An arginine on a strand of the target, a BrnT family toxin, drew salt bridges from several acidic residues of the starting nanobody. Around it lay other basic side chains and a hydrophobic patch.

Target sequence: MEYEFDPAKDARNIAERGLSLALAPYVFEGLVHVVDDDRKDYGERRQVAFGLIRGRLFVCVFTDRGKVRRVISLRKANSREIAAYAPKDHV

Starting nanobody: QVQLQESGGGLVQSGGSLRLSCAASRNIRSYFDIGWYRQAPGNQRELVASIFGIDDIEYVDSVKGRFTISRDIAENTVYLQMNSLNPEDTAVYYCKGGLVRGGPLVDYWGKGTQVTVSS

Backbone model:
């Protein structure tokens, strides 16, 4: 899987959230859940990945075209998303 | 090459305060994860406090309400304000920052600064 992103979107994500979209591959290394992003008609299939980086749950919006994954945004999961998707403590 | 350098450690009496500083050679905003870890003799290094992204701050339970992590973009520095210190806080304190460099995530560690809390 080859990752790409718009440099302008990356700069915005850093400015607003302190996170580079270059972190996206690590979300997929710790992938927990993926859903379709149907909030709008984007003219492409957008998906939302939930994945762990060093024990923290992140949310990555992306689209796939063949072997290329285009990363759109990255943020930390909110408390509702953590409750829903984060793995439970060790039993 | 020194990426992160700690200062402000020392000897302090129980109940006292110290402020640790971690000076970065890169723009401090380029670290997606930056924070403080400590290691007491015979123990593994443990998280104390960290900042992820803009404002996602985490503390280990034993320091909540006593320690405050902050950063100063203009000074290119991360701080750990340590109040109400007790002997169990005695450790070497390390600054750690995470960077994405187009491959595996890279962690940079400082050399550490000793904090000793006497009773």
């Amino acid at each position: 899987m080859e990752y790409e992103f718009d440099p302008a979107k990356d700069a915005r994500n850093i400015a607003e959230r302190g996170l580079s979209l270059a972190l996206a591959p690590y979300v997929f290394e710790g992938l927990v859940h993926v859903v379709d992003d149907d909030r709008k008609d984007y003219g492409e299939r957008r998906q939302v990945a939930f994945g762990l980086i060093r024990g923290r749950l992140f949310v990555c919006v992306f689209t796939d075209r063949g072997k290329v994954r285009r990363v759109i945004s990255l943020r930390k999961a909110n408390s509702r998303e953590i409750a829903a998707y984060a793995p439970k403590d060790h039993v | 090459q020194v990426q992160l350098q700690e200062s402000g450690g020392g000897l302090v009496q129980s109940g006292g305060s110290l402020r640790l500083s971690c000076a970065a050679s890169r723009n401090i905003r380029s670290y997606f994860d930056i924070g403080w870890y400590r290691q007491a003799p015979g123990n593994q290094r443990e998280l104390v406090a960290s900042i992820f992204g803009i404002d996602d701050i985490e503390y280990v339970d034993s320091v909540k309400g006593r320690f405050t992590i902050s950063r100063d973009i203009a000074e290119n520095t991360v701080y750990l304000q340590m109040n109400s210190l007790n002997p169990e806080d005695t450790a070497v304190y390390y600054c750690k920052g995470g960077l994405v460099r187009g491959g595996p995530l890279v962690d940079y560690w400082g050399k550490g600064t000793q904090v000793t809390v006497s009773s």

The structures and binding changes described here were all predicted, not measured. Numbering runs sequentially along each chain, and every edit is to the binder.

That arginine, target R56, paired with binder D33 in CDR1 and D56 and E58 in CDR2. CDR3 lay against target A22, L23, Y26 and R54.

## Trial 1: CDR2 and CDR3

What was modeled first was I54->W/V100->Q/P104->V, and it appeared to enhance binding. Binder I54 had touched and hydrogen-bonded to target R17, whereas W54 rested on target G18. Q100 kept the valine's contact with target L23, lost A22, and used its polar amide to bond to the S20 backbone. Position 104 stayed peripheral.

Elsewhere, binder F32 gained target L19, I53 and F58, while binder F52 left target L19 and G103 lost its bond to target Y26. No edit could be credited alone, and all three entered the incumbent, the best design so far.

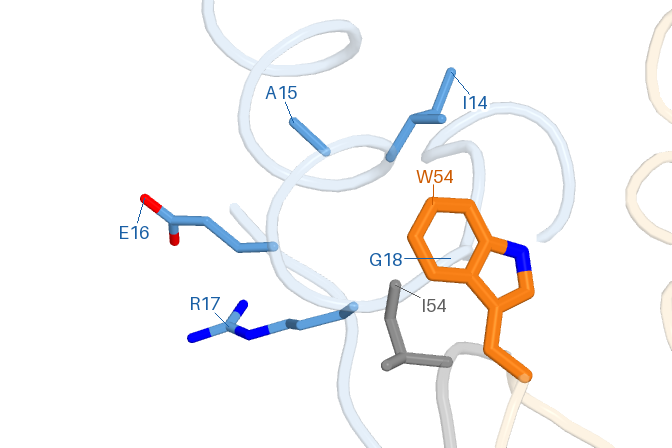
I54->W beside target I14 to G18, with the old side chain gray, the new one orange and target residues blue. Only one of the repeated predictions is pictured each time, with dashes for its possible hydrogen bonds; the text goes by what most predictions agree on, which may be fewer bonds.

## Trial 2: Tyrosines in CDR3

The model said K96->Y/G98->Y/L105->V weakened the interface. Binder K96 and G98 had sat near target R54, and L105 against target L23, Y26 and R54. No reliable pose emerged, but crowding or lost leucine packing may have outweighed removing the lysine's repulsion.

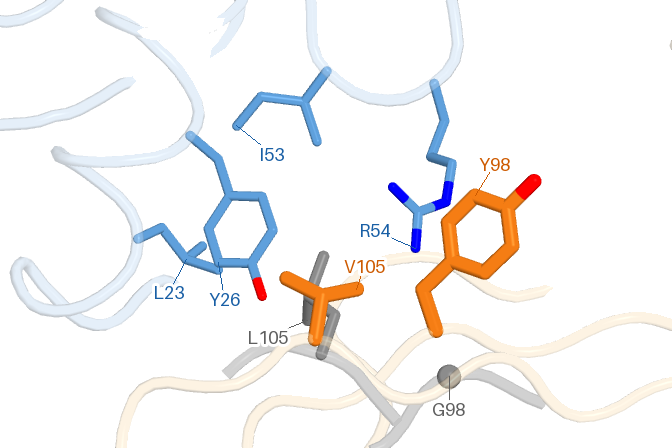
L105->V and G98->Y near target L23, Y26, I53 and R54.

## Trial 3: Moving an acid

With V106->E/D107->Y in place, predicted binding was far worse. Binder D107 had formed a salt bridge with target R54, which V106 only grazed. The variant could not be placed with confidence, suggesting that an acid next door was no substitute.

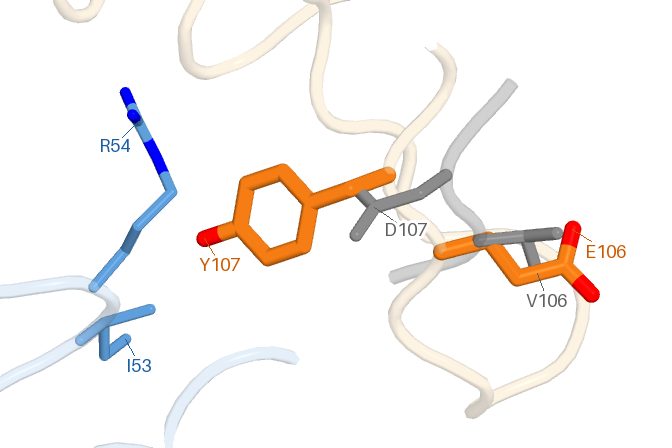
D107->Y and V106->E near target I53 and R54.

## Trial 4: Aspartate at 52

F52->D was modeled alone, and it appeared to enhance binding greatly. The phenylalanine had lain against target R56, F58 and K76. Aspartate still touched R56 and formed salt bridges with both R56 and K76, so this basic spot probably suited a compact acid better than a ring.

Binder W54 moved from target G18 onto L19, F58 and K76. Binder D33 lost its bridge to target R56, and D56 its packing against target K76. The edit joined the incumbent.

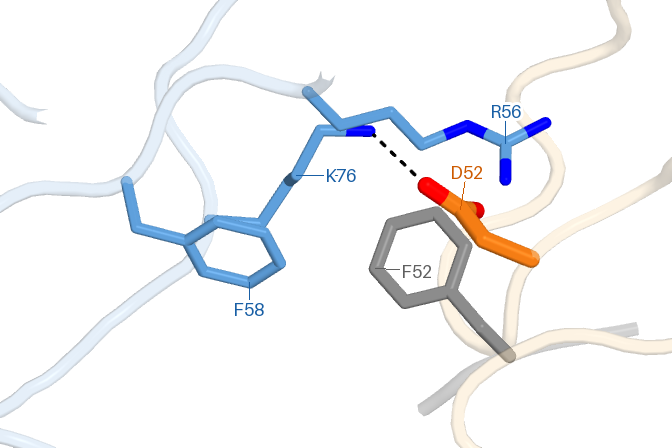
F52->D among target R56, F58 and K76.

## Trial 5: Positions 98 and 100

The model said G98->E/Q100->M weakened the interface severely, leaving the pose uncertain. Binder Q100 had bonded to the backbone of target G18 and S20, which methionine's side chain cannot do. Replacing the small glycine near target R54 may also have mattered.

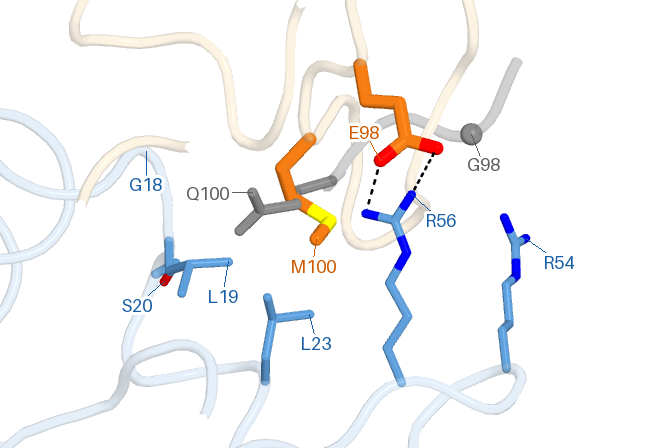
Q100->M and G98->E near target G18, S20, L23 and R54.

## Trial 6: Two peripheral positions

With I51->E/G103->M in place, the nanobody was expected to bind worse. Both positions only brushed the target, before and after. Binder Q100 traded its bonds to the target backbone for another bond to S20 and left L19, so the cost may have been indirect.

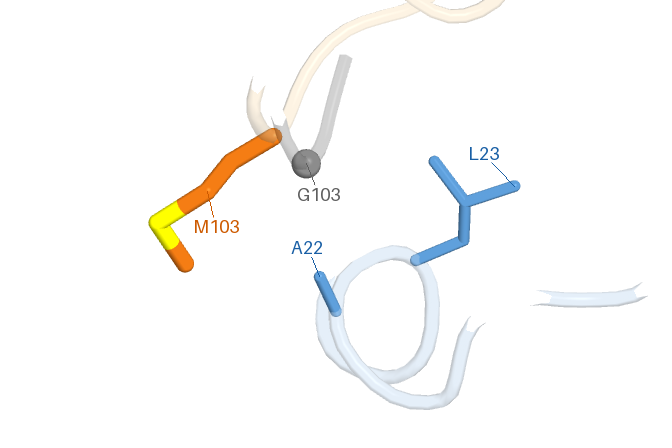
G103->M beside target A22 and L23.

## Trial 7: Glutamine at 33

The edit modeled here was D33->Q, and it appeared to impair binding greatly. In the incumbent, binder D33 now bridged to target R54. Glutamine gave no dependable pose, plausibly because it lacks the charge for that pairing.

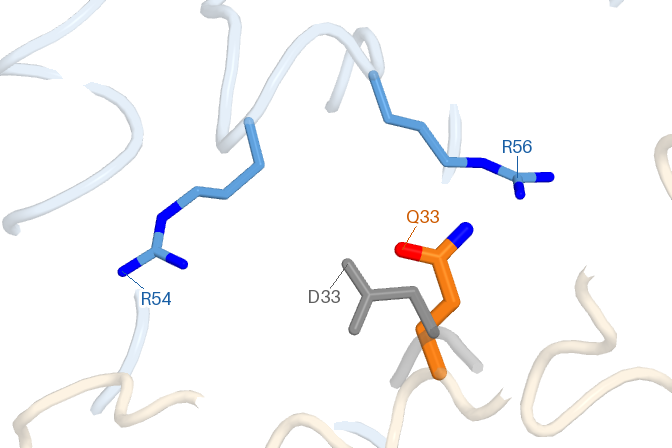
D33->Q near target R54 and R56.

## Trial 8: Two CDR2 acids

The model said D56->G/E58->H strengthened the interface. Binder G56 gave up a salt bridge to target K76 but kept the backbone bond to target R56, which needs no side chain. Binder position 58 went from touching target R56 to bonding with the backbone of target D89.

Framework K64 also gained a bridge to target D89, while binder Q100 left target L19. The new attachments perhaps outweighed the losses, and both edits were carried forward.

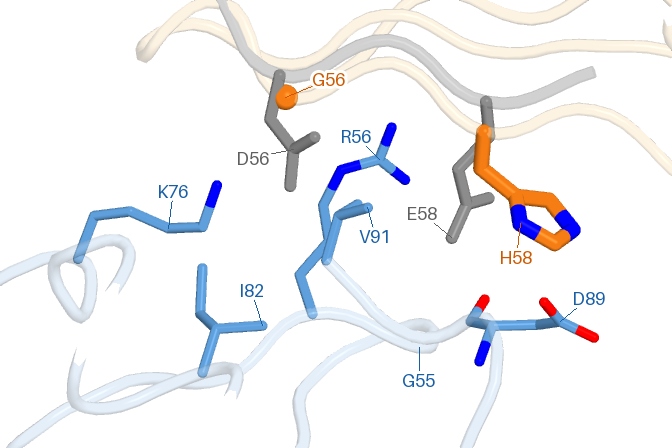
D56->G and E58->H near target R56, K76, D89 and V91.

## Trial 9: CDR1 and CDR2

With D33->W/W54->Y/H58->G in place, computed binding was far worse and the pose unresolved. The edits removed the acid facing target R54, the indole against target L19, F58 and K76, and the histidine reaching target D89. Any could have been responsible.

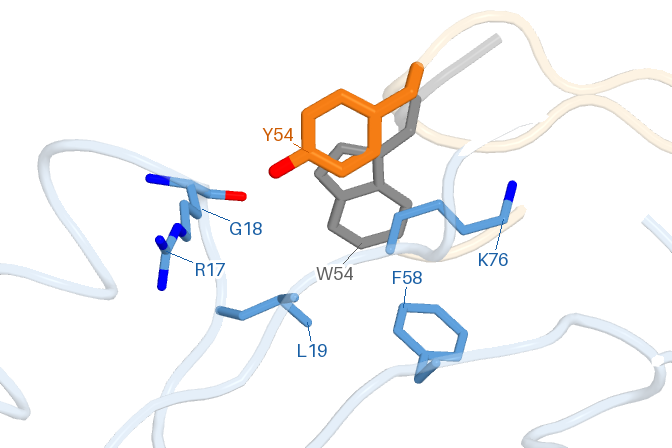
W54->Y, laid onto the earlier pose, near target R17, L19, F58 and K76.

## Trial 10: Branched side chains

Modeling D33->I/S50->T/I51->V suggested greatly impaired binding, with no trustworthy pose. Isoleucine could not replace the charge facing target R54, and threonine's extra methyl may have disturbed binder S50's hydrogen bonds to target R56. Binder I51 had made little contact.

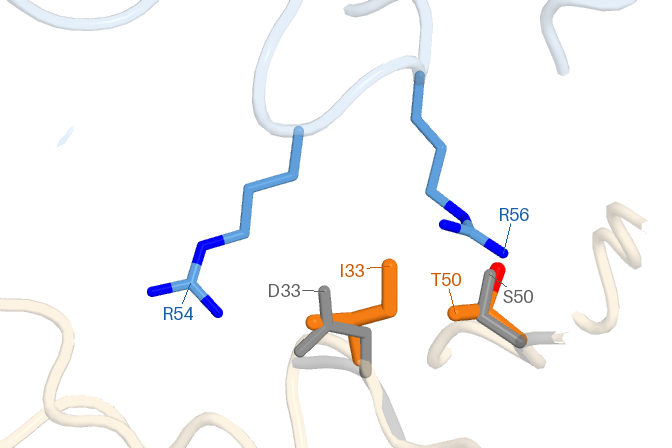
D33->I and S50->T, laid onto the earlier pose, near target R54 and R56.

## Trial 11: Positions 57, 103 and 105

The model said I57->L/G103->T/L105->D weakened the interface sharply, and it settled on no clear pose. Binder I57 and G103 had been marginal. Suspicion therefore fell on L105, where a charge replaced hydrophobic contact with target L23 and Y26.

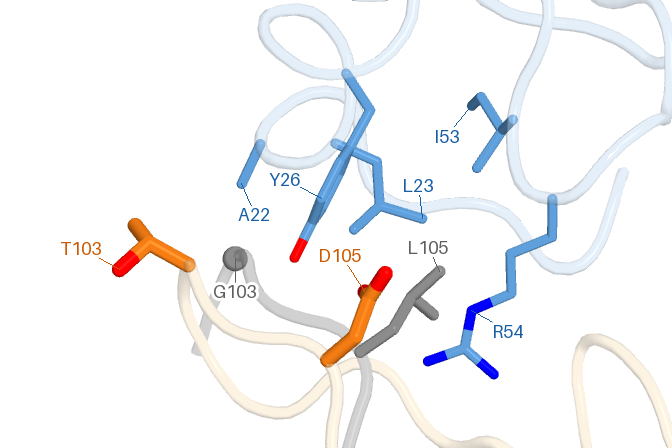
L105->D and G103->T, overlaid on the earlier pose, near target L23, Y26 and R54.

## Trial 12: Valine at 33

With only D33->V in place, the nanobody was predicted to bind far worse. Its placement was uncertain, but a small nonpolar side chain presumably offered target R54 nothing to replace the salt bridge.

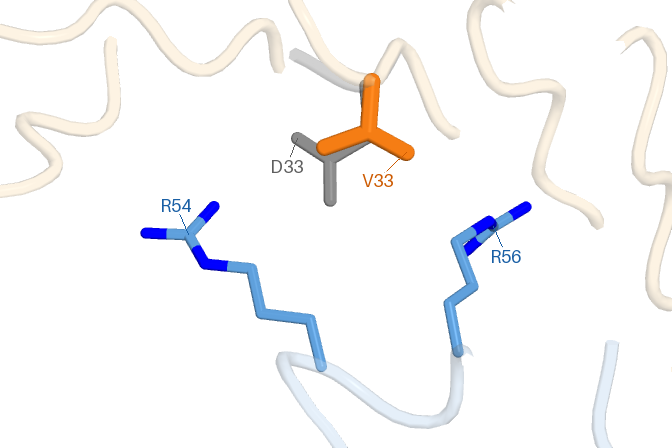
D33->V, overlaid on the earlier pose, near target R54 and R56.

## Trial 13: Positions 50 and 57

What was modeled next was S50->A/I57->F, and it appeared to impair binding greatly. Binder S50's bonds to target R56 vanished, and neither new residue held a lasting contact. Binder G56 and H58 also lost their hydrogen bonds, although D33 gained a bridge to target R56 and H58 settled against target R56 and V91. The serine hydroxyl may have organized this network.

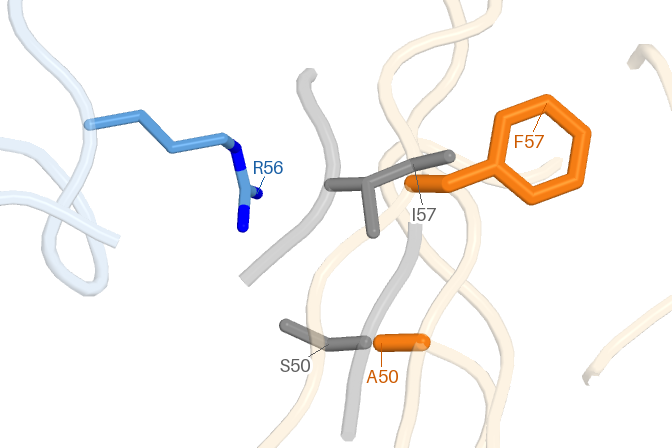
S50->A and I57->F beside target R56.

## Trial 14: Positions 54, 56 and 105

According to the model, W54->L/G56->D/L105->P weakened the interface severely, with no reliable pose. Earlier incumbents had carried D56, so the other edits seemed likelier causes. Leucine offers less surface than tryptophan, and proline could have disrupted binder L105's packing and backbone bond to target Y26.

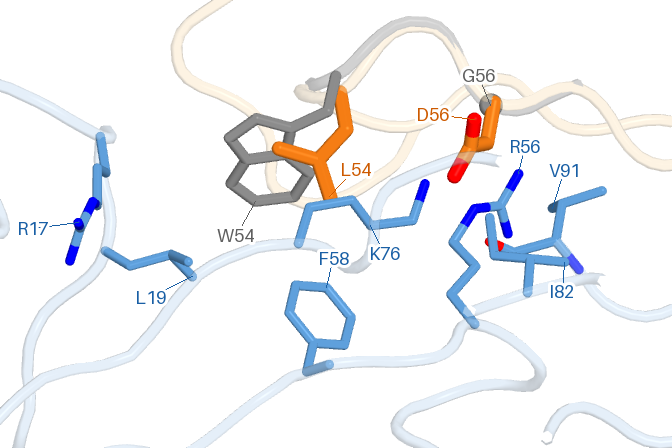
W54->L and G56->D, laid onto the earlier pose, near target R17, L19, R56, F58 and K76.

## Trial 15: Positions 52 and 106

With D52->Y/V106->E in place, predicted binding was far worse. Binder Y52 lay against target R56, F58 and K76, as phenylalanine once had, and E106 found no stable partner. The pose shifted, costing binder S50 a bond to target R56 and W54 its hold on target R17 and L19. Losing the aspartate's salt bridges was the likeliest cause.

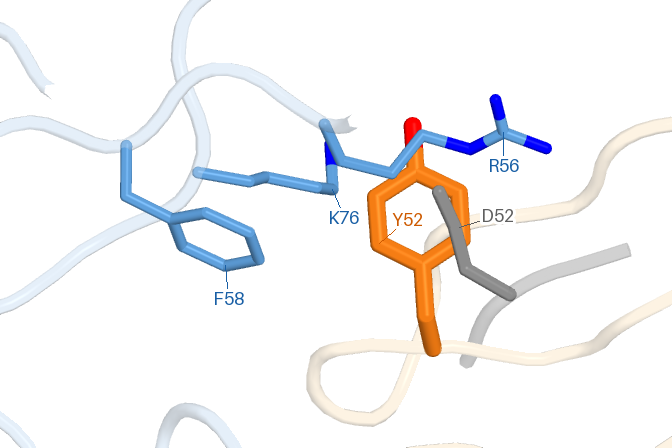
D52->Y among target R56, F58 and K76.

## Trial 16: Larger CDR2 residues

When modeled, S50->L/D52->E/H58->Y appeared to impair binding greatly and left the pose in doubt. Keeping the charge at 52 was not enough. Glutamate may have been too long, or the other edits may have broken bonds to target R56 and D89.

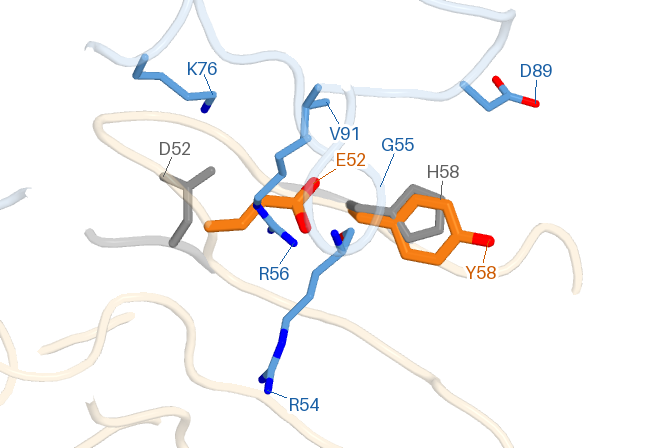
D52->E and H58->Y, overlaid on the earlier pose, near target R56, K76 and D89.

## Trial 17: Positions 33 and 57

The model said D33->N/I57->F weakened the interface sharply, and gave no convincing pose. Asparagine matches aspartate's size but is neutral, again pointing to the bridge with target R54. However, I57->F had also featured in trial 13 and could have contributed.

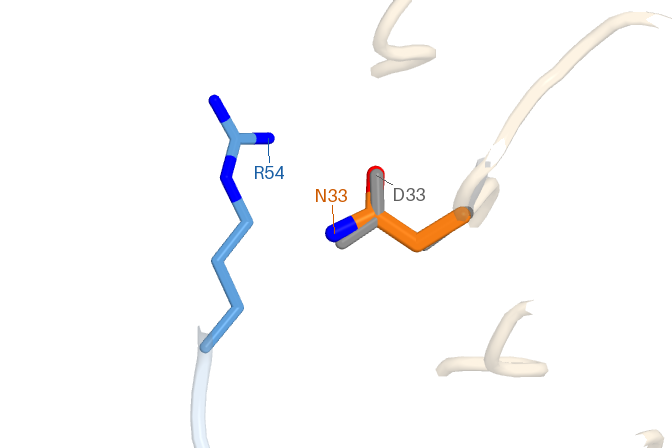
D33->N, laid onto the earlier pose, beside target R54.

## Trial 18: Positions 32 and 58

With F32->Y/H58->K in place, expected binding was far worse and the pose unclear. Binder F32 had nestled among target L19, L23, I53, R54 and F58, where a hydroxyl might be costly to bury. Lysine may also have lost the histidine's bond to target D89.

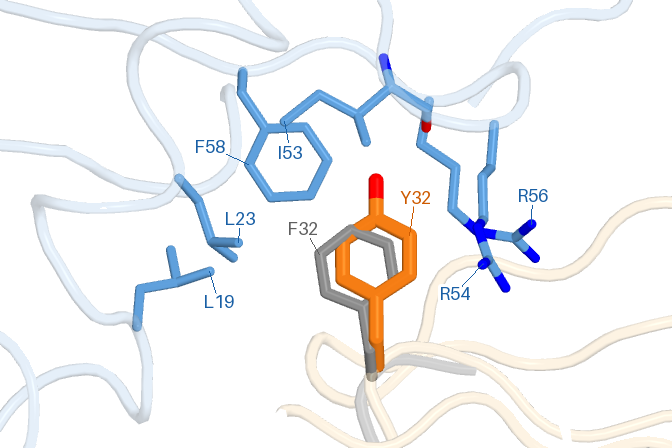
F32->Y, overlaid on the earlier pose, among target L19, L23, I53 and F58.

## Trial 19: Two reversions

The pair modeled here, H58->E/Q100->V, appeared to impair binding greatly, with no dependable pose. It removed side chains bonded to the target backbone at D89, G18 and S20. Both replacements had been present at the start, so their effect probably depended on the surrounding edits.

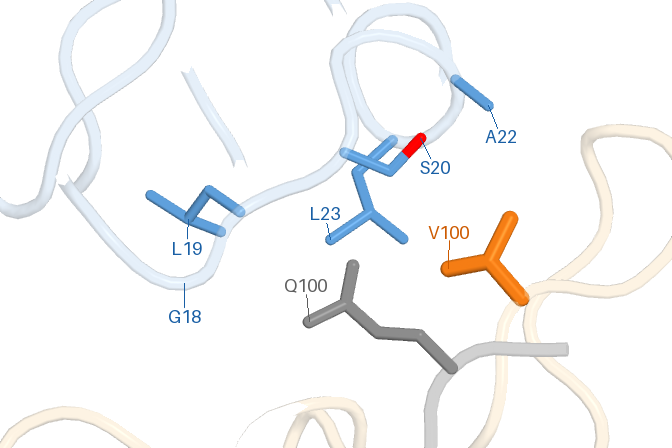
Q100->V near target G18, L19, S20, A22 and L23.

## The resulting design

The incumbent from trial 8 was the best overall, and was predicted to bind far better than the start. It carried F52->D/I54->W/D56->G/E58->H/V100->Q/P104->V.

Final sequence: QVQLQESGGGLVQSGGSLRLSCAASRNIRSYFDIGWYRQAPGNQRELVASIDGWDGIHYVDSVKGRFTISRDIAENTVYLQMNSLNPEDTAVYYCKGGLQRGGVLVDYWGKGTQVTVSS

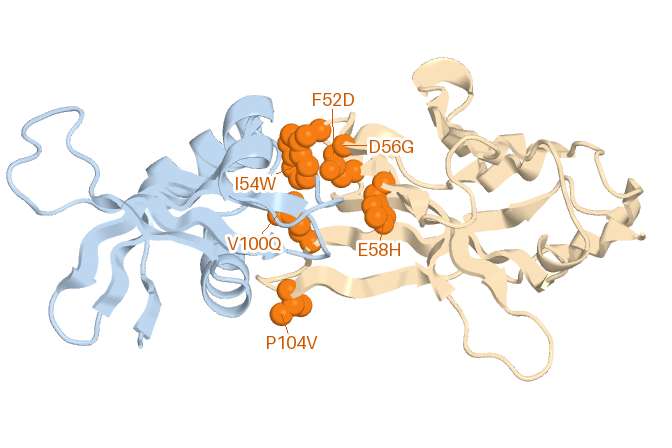
The final complex, with the target pale blue, the binder pale orange and side chains that differ from the start as orange spheres.

## What this target wanted

The predictions favored short acids facing the target's basic residues: binder D52 at target R56 and K76, and binder D33 and D107 at target R54. Single edits supported D52 and D33, while the evidence elsewhere came from combinations. Placement seemed to matter more than total charge, since removing the binder's acids at 56 and 58 together helped.

The favored design covered the hydrophobic patch with binder F32, W54 and L105. Hydrogen bonds completed the interface, from the small binder residues S50 and G56 to target R56, and from binder H58 and Q100 to the target backbone.

The predictions argued most clearly against a neutral residue at binder position 33 or a ring at 52. More tentatively, they discouraged losing D107 or the S50 hydroxyl, shrinking W54 or L105, enlarging G98, adding polarity at 32 or 105, and making 100 nonpolar.